# Reshaping a minibinder against a Salinibacter DUF6884 protein

Target, a DUF6884 domain-containing protein from Salinibacter sp. 10B: MTKRVALVSCVKSKQLRSARAADLYTSPLFLGFRAYAEAVADEWFILSAKHGLLAPGDVVAPYETTLNKAGVAERRRWAERVQEQLLEVLTPGSDVVILAGQRYREHLVPFLRELGHSVAIPLEGLQMGQQLQWLNAWREGSILHN

Starting binder, 69 residues: MTMDEEFEENQKEYEKFEKQYNKRMDEYDKMSPEEKNPKEYKKLQEEYDKNYDKFADFFEYYYYWKQSQ

This is the structural model for those sequences.
Amino acid sequence: MTKRVALVSCVKSKQLRSARAADLYTSPLFLGFRAYAEAVADEWFILSAKHGLLAPGDVVAPYETTLNKAGVAERRRWAERVQEQLLEVLTPGSDVVILAGQRYREHLVPFLRELGHSVAIPLEGLQMGQQLQWLNAWREGSILHN
Amino acid sequence: MTMDEEFEENQKEYEKFEKQYNKRMDEYDKMSPEEKNPKEYKKLQEEYDKNYDKFADFFEYYYYWKQSQ
């Protein structure tokens, strides 16, 4: 049986105190990503700019780090860390769904495909506002539940 | 201007903002260690945060407005 895994990017807006990683991020974008991931995947993880790969139950403190402002070298180092973490958690031949912007996925997608995973990027090519529209439509049952 | 027209305008401006930021950061990343100025790096990041917050505020507002329609 093929395992489905969702990777969800962190967002800027966070709780003021430590929380489970799944509960730390407060923006509607993250809430939509979480809802989608929990609906379509067997497992999901958070791509944290500070921590790399987080399980939803990991307790973490709020932080300000973001990959969206990072330069090339910083993004490469981050991606290498995440690649090592992914090797520890992914079953061979998994179906991976990525809900993350280009800066988070740019070095993960080729890596995952080379290892033999399938990779889907449902919101590929969409900007922030369009991503929110897509998630809104999905929640209303128009995209995936027909 | 309608909210849907304002959304389209903000989409265009967000794309322009992101492209300009990426270009400036790429130029900074190509500098040698001696050429890199931490003050300029911090300024680029502050400009990113200011613009990101403006666009995020609008898109989140539009998102909730759309749900109420």
């Amino acid at each position: 049986m093929t395992k489905r895994v969702a990777l969800v990017s962190c967002v800027k807006s966070k709780q003021l105190r430590s929380a489970r990683a799944a509960d730390l991020y407060t923006s509607p974008l993250f809430l939509g990503f979480r809802a989608y991931a929990e609906a379509v995947a067997d497992e999901w993880f958070i791509l944290s700019a500070k921590h790399g790969l987080l399980a939803p139950g990991d307790v973490v403190a709020p932080y300000e780090t973001t990959l969206n402002k990072a330069g090339v070298a910083e993004r490469r180092r981050w991606a290498e860390r995440v690649q090592e973490q992914l090797l520890e958690v992914l079953t061979p031949g998994s179906d991976v769904v990525i809900l993350a912007g280009q800066r988070y996925r740019e070095h993960l997608v080729p890596f995952l495909r080379e290892l033999g995973h399938s990779v889907a990027i449902p919101l590929e090519g969409l900007q922030m506002g369009q991503q929110l529209q897509w998630l809104n439509a999905w929640r209303e049952g128009s995209i995936l539940h027909n | 201007m309608t909210m849907d027209e304002e959304f389209e305008e903000n989409q265009k401006e967000y794309e322009k903002f992101e492209k300009q930021y990426n270009k400036r950061m790429d130029e900074y990343d190509k500098m040698s260690p001696e050429e890199k100025n931490p003050k300029e790096y911090k300024k680029l990041q502050e400009e990113y945060d200011k613009n990101y917050d403006k666009f995020a505020d609008f898109f989140e507002y539009y998102y909730y407005w759309k749900q109420s329609q």

The target site includes loop residues K12, K69's neighbours A70 and G71, and Q127, along with helical residues P28, N68, K69, V72, R103 and much of the stretch from M128 to R139. The binder meets it with two helices. All structures and outcomes here come from computation, not from measurements of binding.

Each mutant is built on, and compared with, the current lead, initially the starting binder. Replacements always refer to the binder.

## D29E/Y64L

Is D29E/Y64L predicted to weaken or strengthen binding?

Result: It weakens it. In helix 1, E29 preserves the aspartate's contact with target G71 and hydrogen bond to the V72 backbone. In helix 2, L64 loses the tyrosine's contact with target P28. Aromatic rings stack well on proline, so this is the likelier cost.

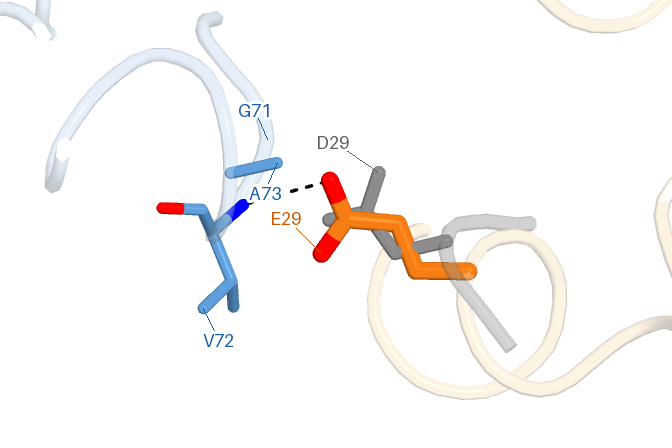
D29E near target G71, V72 and A73, with the old side chain gray, the new one orange and target residues blue. Throughout, dashed lines are the polar contacts of just the one model drawn; a bond that most other predictions lack is treated as absent in the text.

## Y14F/M25E

What affinity change is expected for Y14F/M25E?

Result: A large decrease, with no reliable bound structure. In helix 1, Y14 lies against target Q127 and M128, while M25 grazes K69 and G71. Either the lost hydroxyl or the added charge could be responsible.

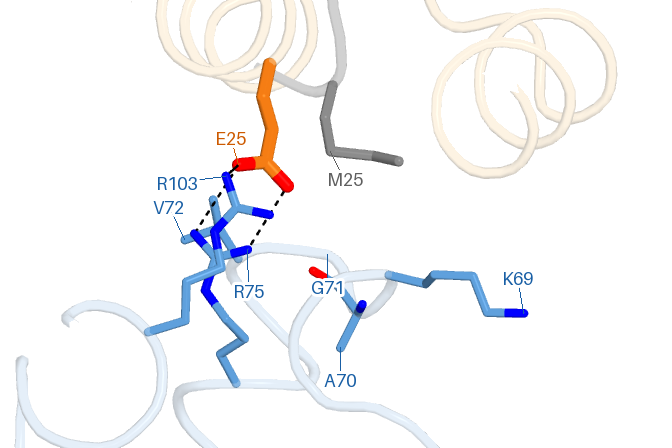
M25E near target K69, A70, G71 and V72.

## F7L

Is F7L predicted to disrupt association with the target?

Result: No, association is about the same. F7, in helix 1, covers target G129, Q130 and Q133; leucine reaches only Q133. New hydrogen bonds from binder Y41 and Q45 to the target backbone may compensate.

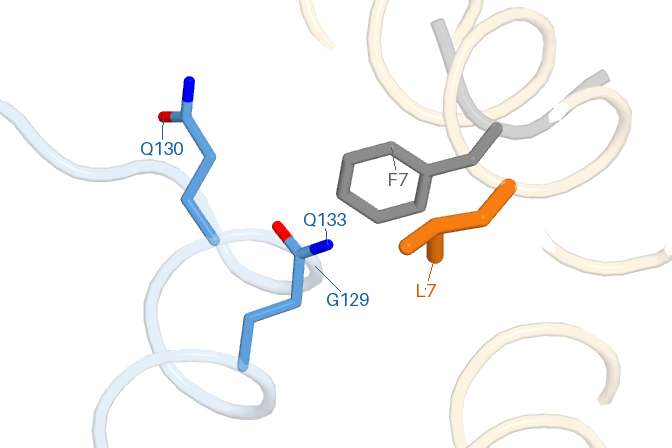
F7L beside target G129, Q130 and Q133.

## Y41I/A56D

With only Y41I/A56D changed in helix 2, would predicted binding stay the same?

Result: Yes, roughly. Y41 only brushes the target around K69 to G71, and isoleucine makes no lasting contact. D56 touches target M128 less than alanine does, while hydrogen bonds around target N68 and K69 rearrange. Neither original side chain seems essential.

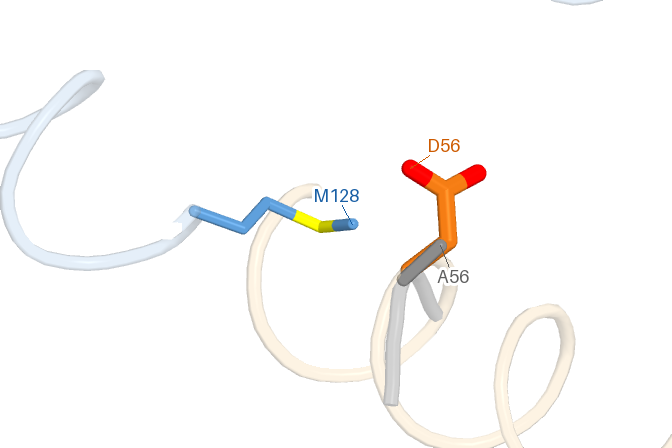
A56D beside target M128.

## Y21N/D29M

Does Y21N/D29M weaken or strengthen modelled binding?

Result: It weakens it. Y21, in helix 1, rests on target K69 and hydrogen-bonds to its backbone; the shorter asparagine does neither. Methionine cannot reproduce D29's hydrogen bond to the target V72 backbone. Both losses plausibly contribute.

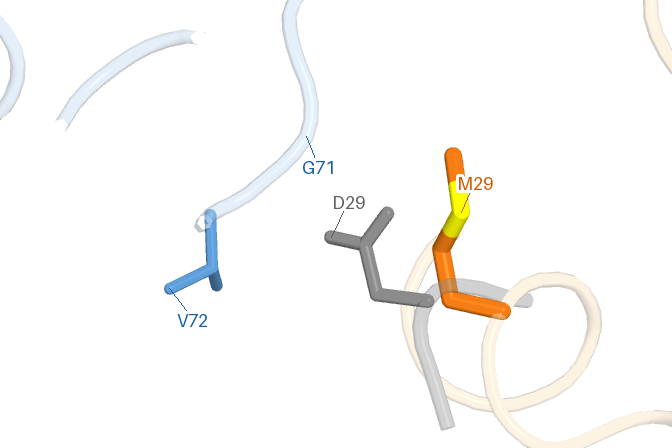
D29M beside target G71 and V72.

## D53M/E60R

How is affinity expected to change with D53M/E60R?

Result: It falls sharply. In helix 2, M53 still touches target K12 but gives up the aspartate's salt bridge. R60 keeps the contact with target P28 while reversing the charge. Both replacements remove acidity, which probably suits this lysine- and arginine-bearing site poorly.

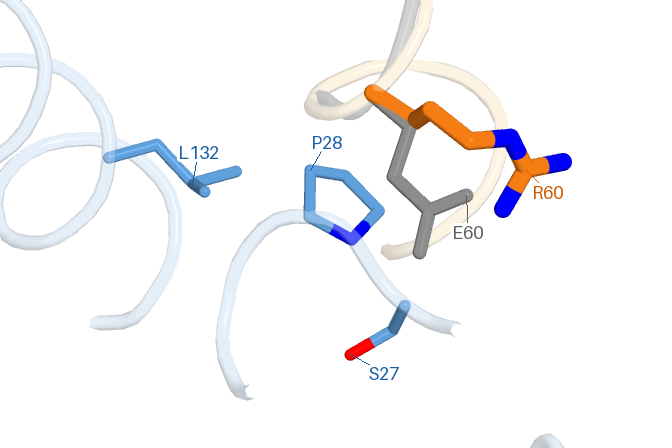
E60R near target S27, P28 and L132.

## E60M

Does E60M disrupt the predicted association?

Result: Yes, association is weaker. Methionine meets target P28 as glutamate does, and binder Y41 and Q45 even gain hydrogen bonds. The contacts do not explain the decline; the lost negative charge may matter at longer range.

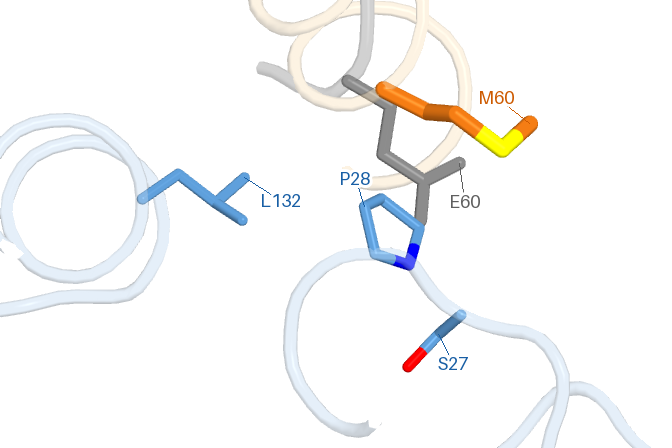
E60M near target S27, P28 and L132.

## M25N/Y41K

If M25N/Y41K were the only difference, would computed binding remain the same?

Result: No, it would increase, and this mutant becomes the current lead. Where M25 only grazes the target, asparagine's amide hydrogen-bonds to the A70 backbone. K41 makes no stable contact. Binder Y48 gains a hydrogen bond to target N68, while Y21 loses its bond to K69. Exposed loop backbone plausibly suits a short polar partner, though neither replacement is tested alone.

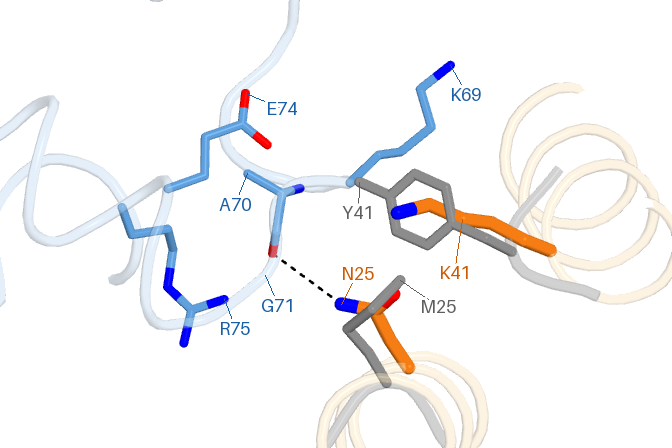
M25N/Y41K near target K69, A70, G71, E74 and R75.

## Y14R/D53L

Is Y14R/D53L expected to weaken or strengthen binding?

Result: It weakens it greatly, leaving the binder's placement uncertain. Arginine replaces the ring that lies against target Q127 and M128, and leucine cannot form D53's salt bridge with target K12. Either loss could be serious.

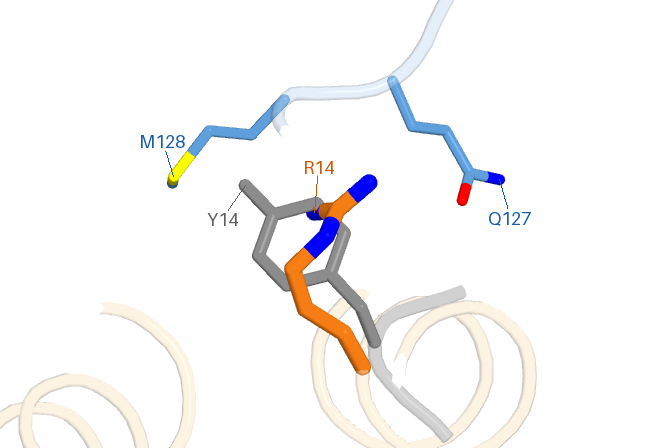
Y14R, laid onto the earlier design's pose, beside target Q127 and M128.

## A56W

What is the expected affinity change for A56W?

Result: A decrease. Alanine touches only target M128, whereas tryptophan also reaches V11, S27 and L29. Binder Y52 loses its contact with V11, and D26 gains a salt bridge to target R75. The bulky ring may crowd the interface despite touching more of it.

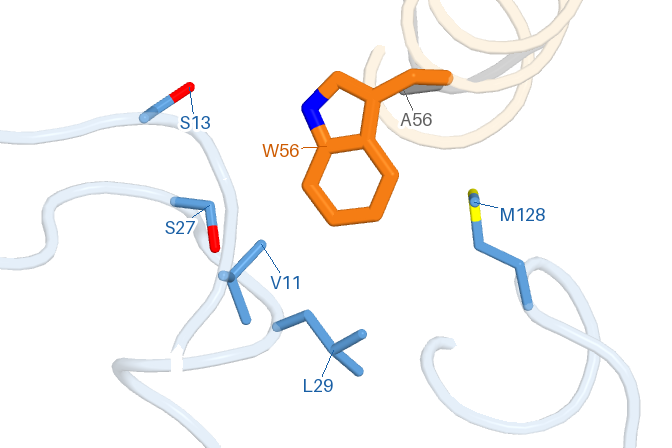
A56W among target V11, S13, S27, L29 and M128.

## F7I/Y48W

Is association predicted to be disrupted by F7I/Y48W?

Result: Yes, severely. I7 loses target G129 and scarcely reaches Q133. In helix 2, W48 still lies against target N68 and K69 but lacks the tyrosine's hydrogen bond to N68. Since leucine is tolerated at position 7 in the starting binder, suspicion falls on tryptophan or on isoleucine's branched shape.

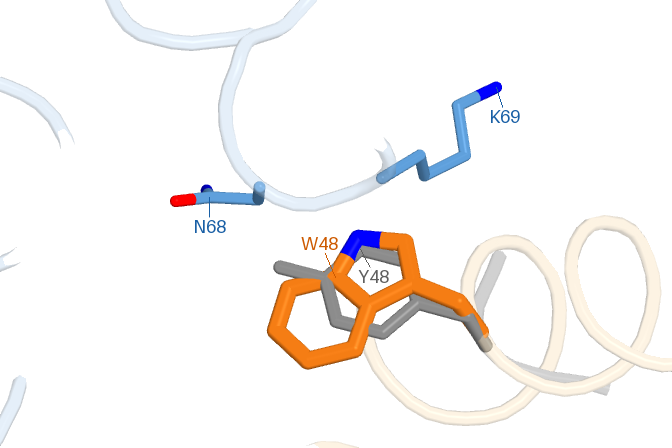
Y48W beside target N68 and K69.

## E60R/Q67S

Would predicted binding hold steady with E60R/Q67S alone?

Result: No, it would drop steeply. R60 stays against target P28, but serine, near the end of helix 2, loses Q67's hydrogen bond to target N136, probably for lack of reach. A new salt bridge from binder D26 to target R75 does not make up the difference. Again, a mutant lacking E60 fares poorly.

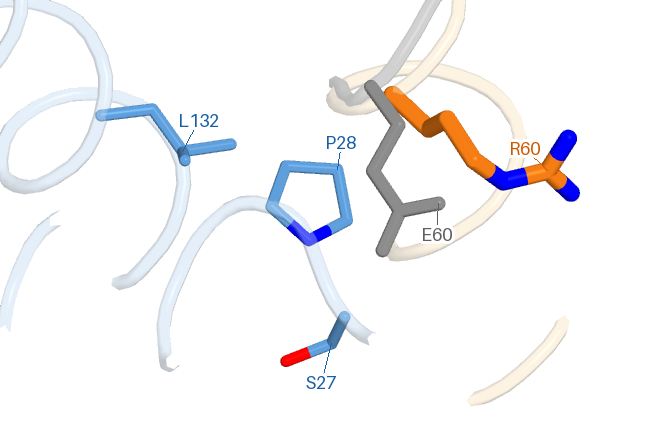
E60R near target S27, P28 and L132.

## Q11E/A56Q

Does Q11E/A56Q weaken or strengthen predicted binding?

Result: It strengthens it, and both replacements join the current lead. In helix 1, E11 keeps glutamine's contact with target Q130 and adds a hydrogen bond to it, plus a backbone hydrogen bond with Q127. Q56 touches target M128 as alanine does, while binder Y52 loses V11 and K12. A carboxylate pairs well with glutamine amides, making E11 the likelier contributor, though this is not isolated.

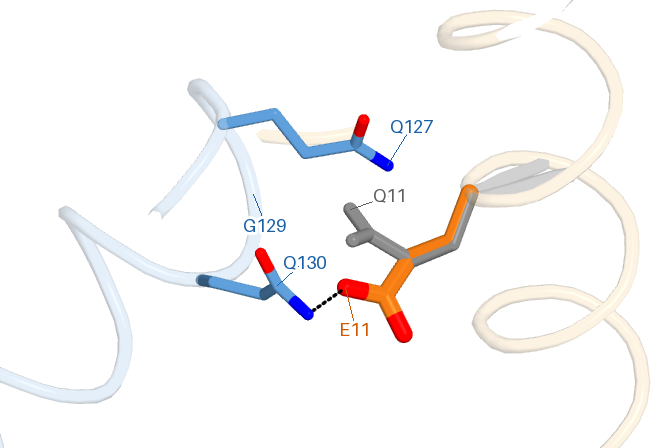
Q11E near target Q127, G129 and Q130.

## M31K

What affinity change is expected from M31K?

Result: A large decrease, and no dependable bound structure. M31 sits in the binder's loop without lasting target contact, so the interface offers no explanation. Methionine may help hold the helices together in a way that charged lysine cannot.

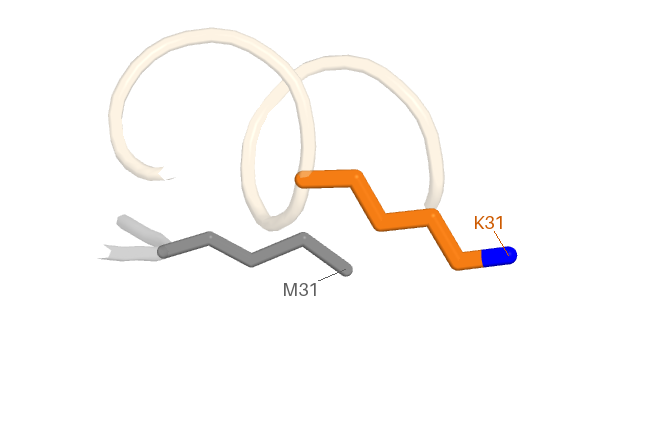
M31K, laid onto the earlier design's pose, with no target residue close enough to draw.

## K39E

Does K39E disrupt the modelled association?

Result: No, it is essentially unaffected. Neither side chain at this helix 2 position engages the target, which probably explains why reversing the charge matters so little.

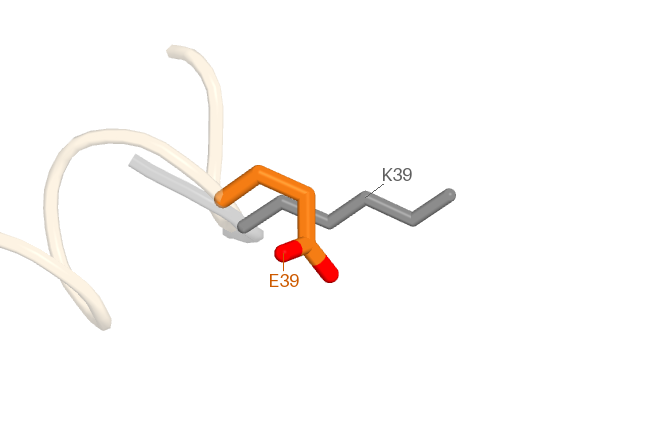
K39E, with no target residue close enough to draw.

## Y62N

With Y62N as the only change, would predicted binding remain the same?

Result: No, it would decrease greatly. Y62, in helix 2, rests against target Q133, and asparagine loses that contact. Binder E11 also loses its hydrogen bond to Q130, suggesting that the ring steadies this whole end of the interface.

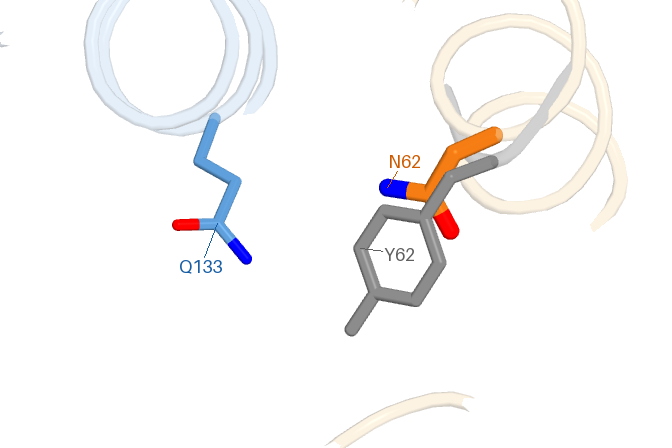
Y62N beside target Q133.

## D26A/Y64K

Is D26A/Y64K predicted to weaken or strengthen binding?

Result: It weakens it greatly, and the docking becomes unreliable. D26, in helix 1, sits at the edge of contact with target V72, R75 and R103. Alanine removes an acid near those arginines, while K64 replaces a ring lying on target P28. Either could be to blame.

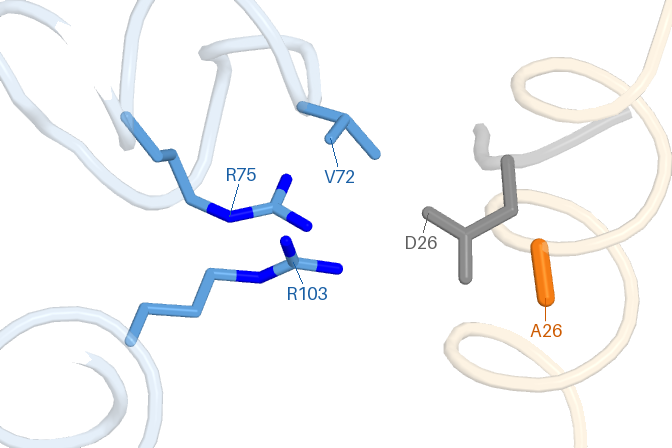
D26A near target V72, R75 and R103.

## Q45D

What is the expected affinity change for Q45D?

Result: An increase, so Q45D joins the current lead. In helix 2, aspartate touches target K69 as glutamine does. Its charge plausibly complements the lysine, although no salt bridge forms between them. Binder E11 engages target Q127 more closely and N25 hydrogen-bonds to the K69 backbone, while Y48 and D49 lose some packing.

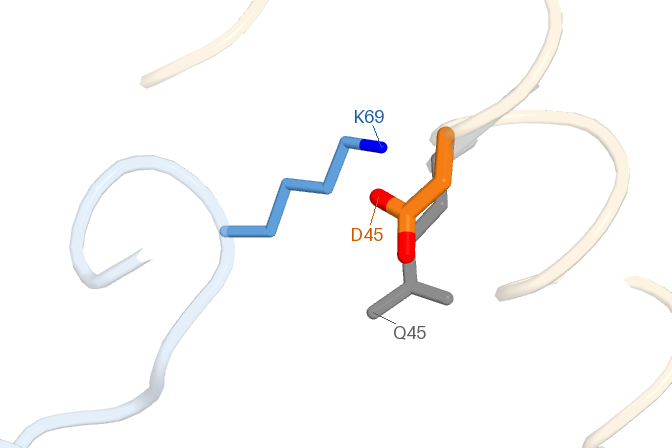
Q45D beside target K69.

## The final design

The best design carries Q11E/M25N/Y41K/Q45D/A56Q. Its interface is confidently modelled, and it is predicted to bind far better than the starting binder.

Final sequence: MTMDEEFEENEKEYEKFEKQYNKRNDEYDKMSPEEKNPKEKKKLDEEYDKNYDKFQDFFEYYYYWKQSQ

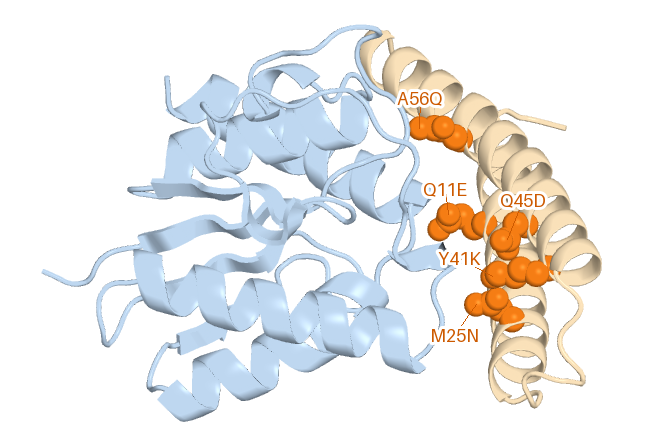
The final complex, with the target pale blue, the binder pale orange and side chains that differ from the start as orange spheres.

## What this target wants

The predictions favor acids facing the target's basic residues: binder D45 and D49 by K69, D49 and D53 by K12, and D26 by R103. They also favor keeping E60, near target P28.

Polar side chains suit the exposed backbone and amides: binder N25 and D29 along target K69 to V72, E11 at Q127 and Q130, and Q67 at N136.

Aromatic rings supply much of the packing: binder Y14, Y52 and F59 at target M128, Y21 and Y48 at K69, Y62 at Q133, and Y63 and Y64 at P28. Of these, only Y62 is tested alone.

The predictions disfavor removing interface acids, shrinking Y62, placing tryptophan at position 56, or putting lysine in place of loop residue M31. Positions 39 and 41 appear more forgiving.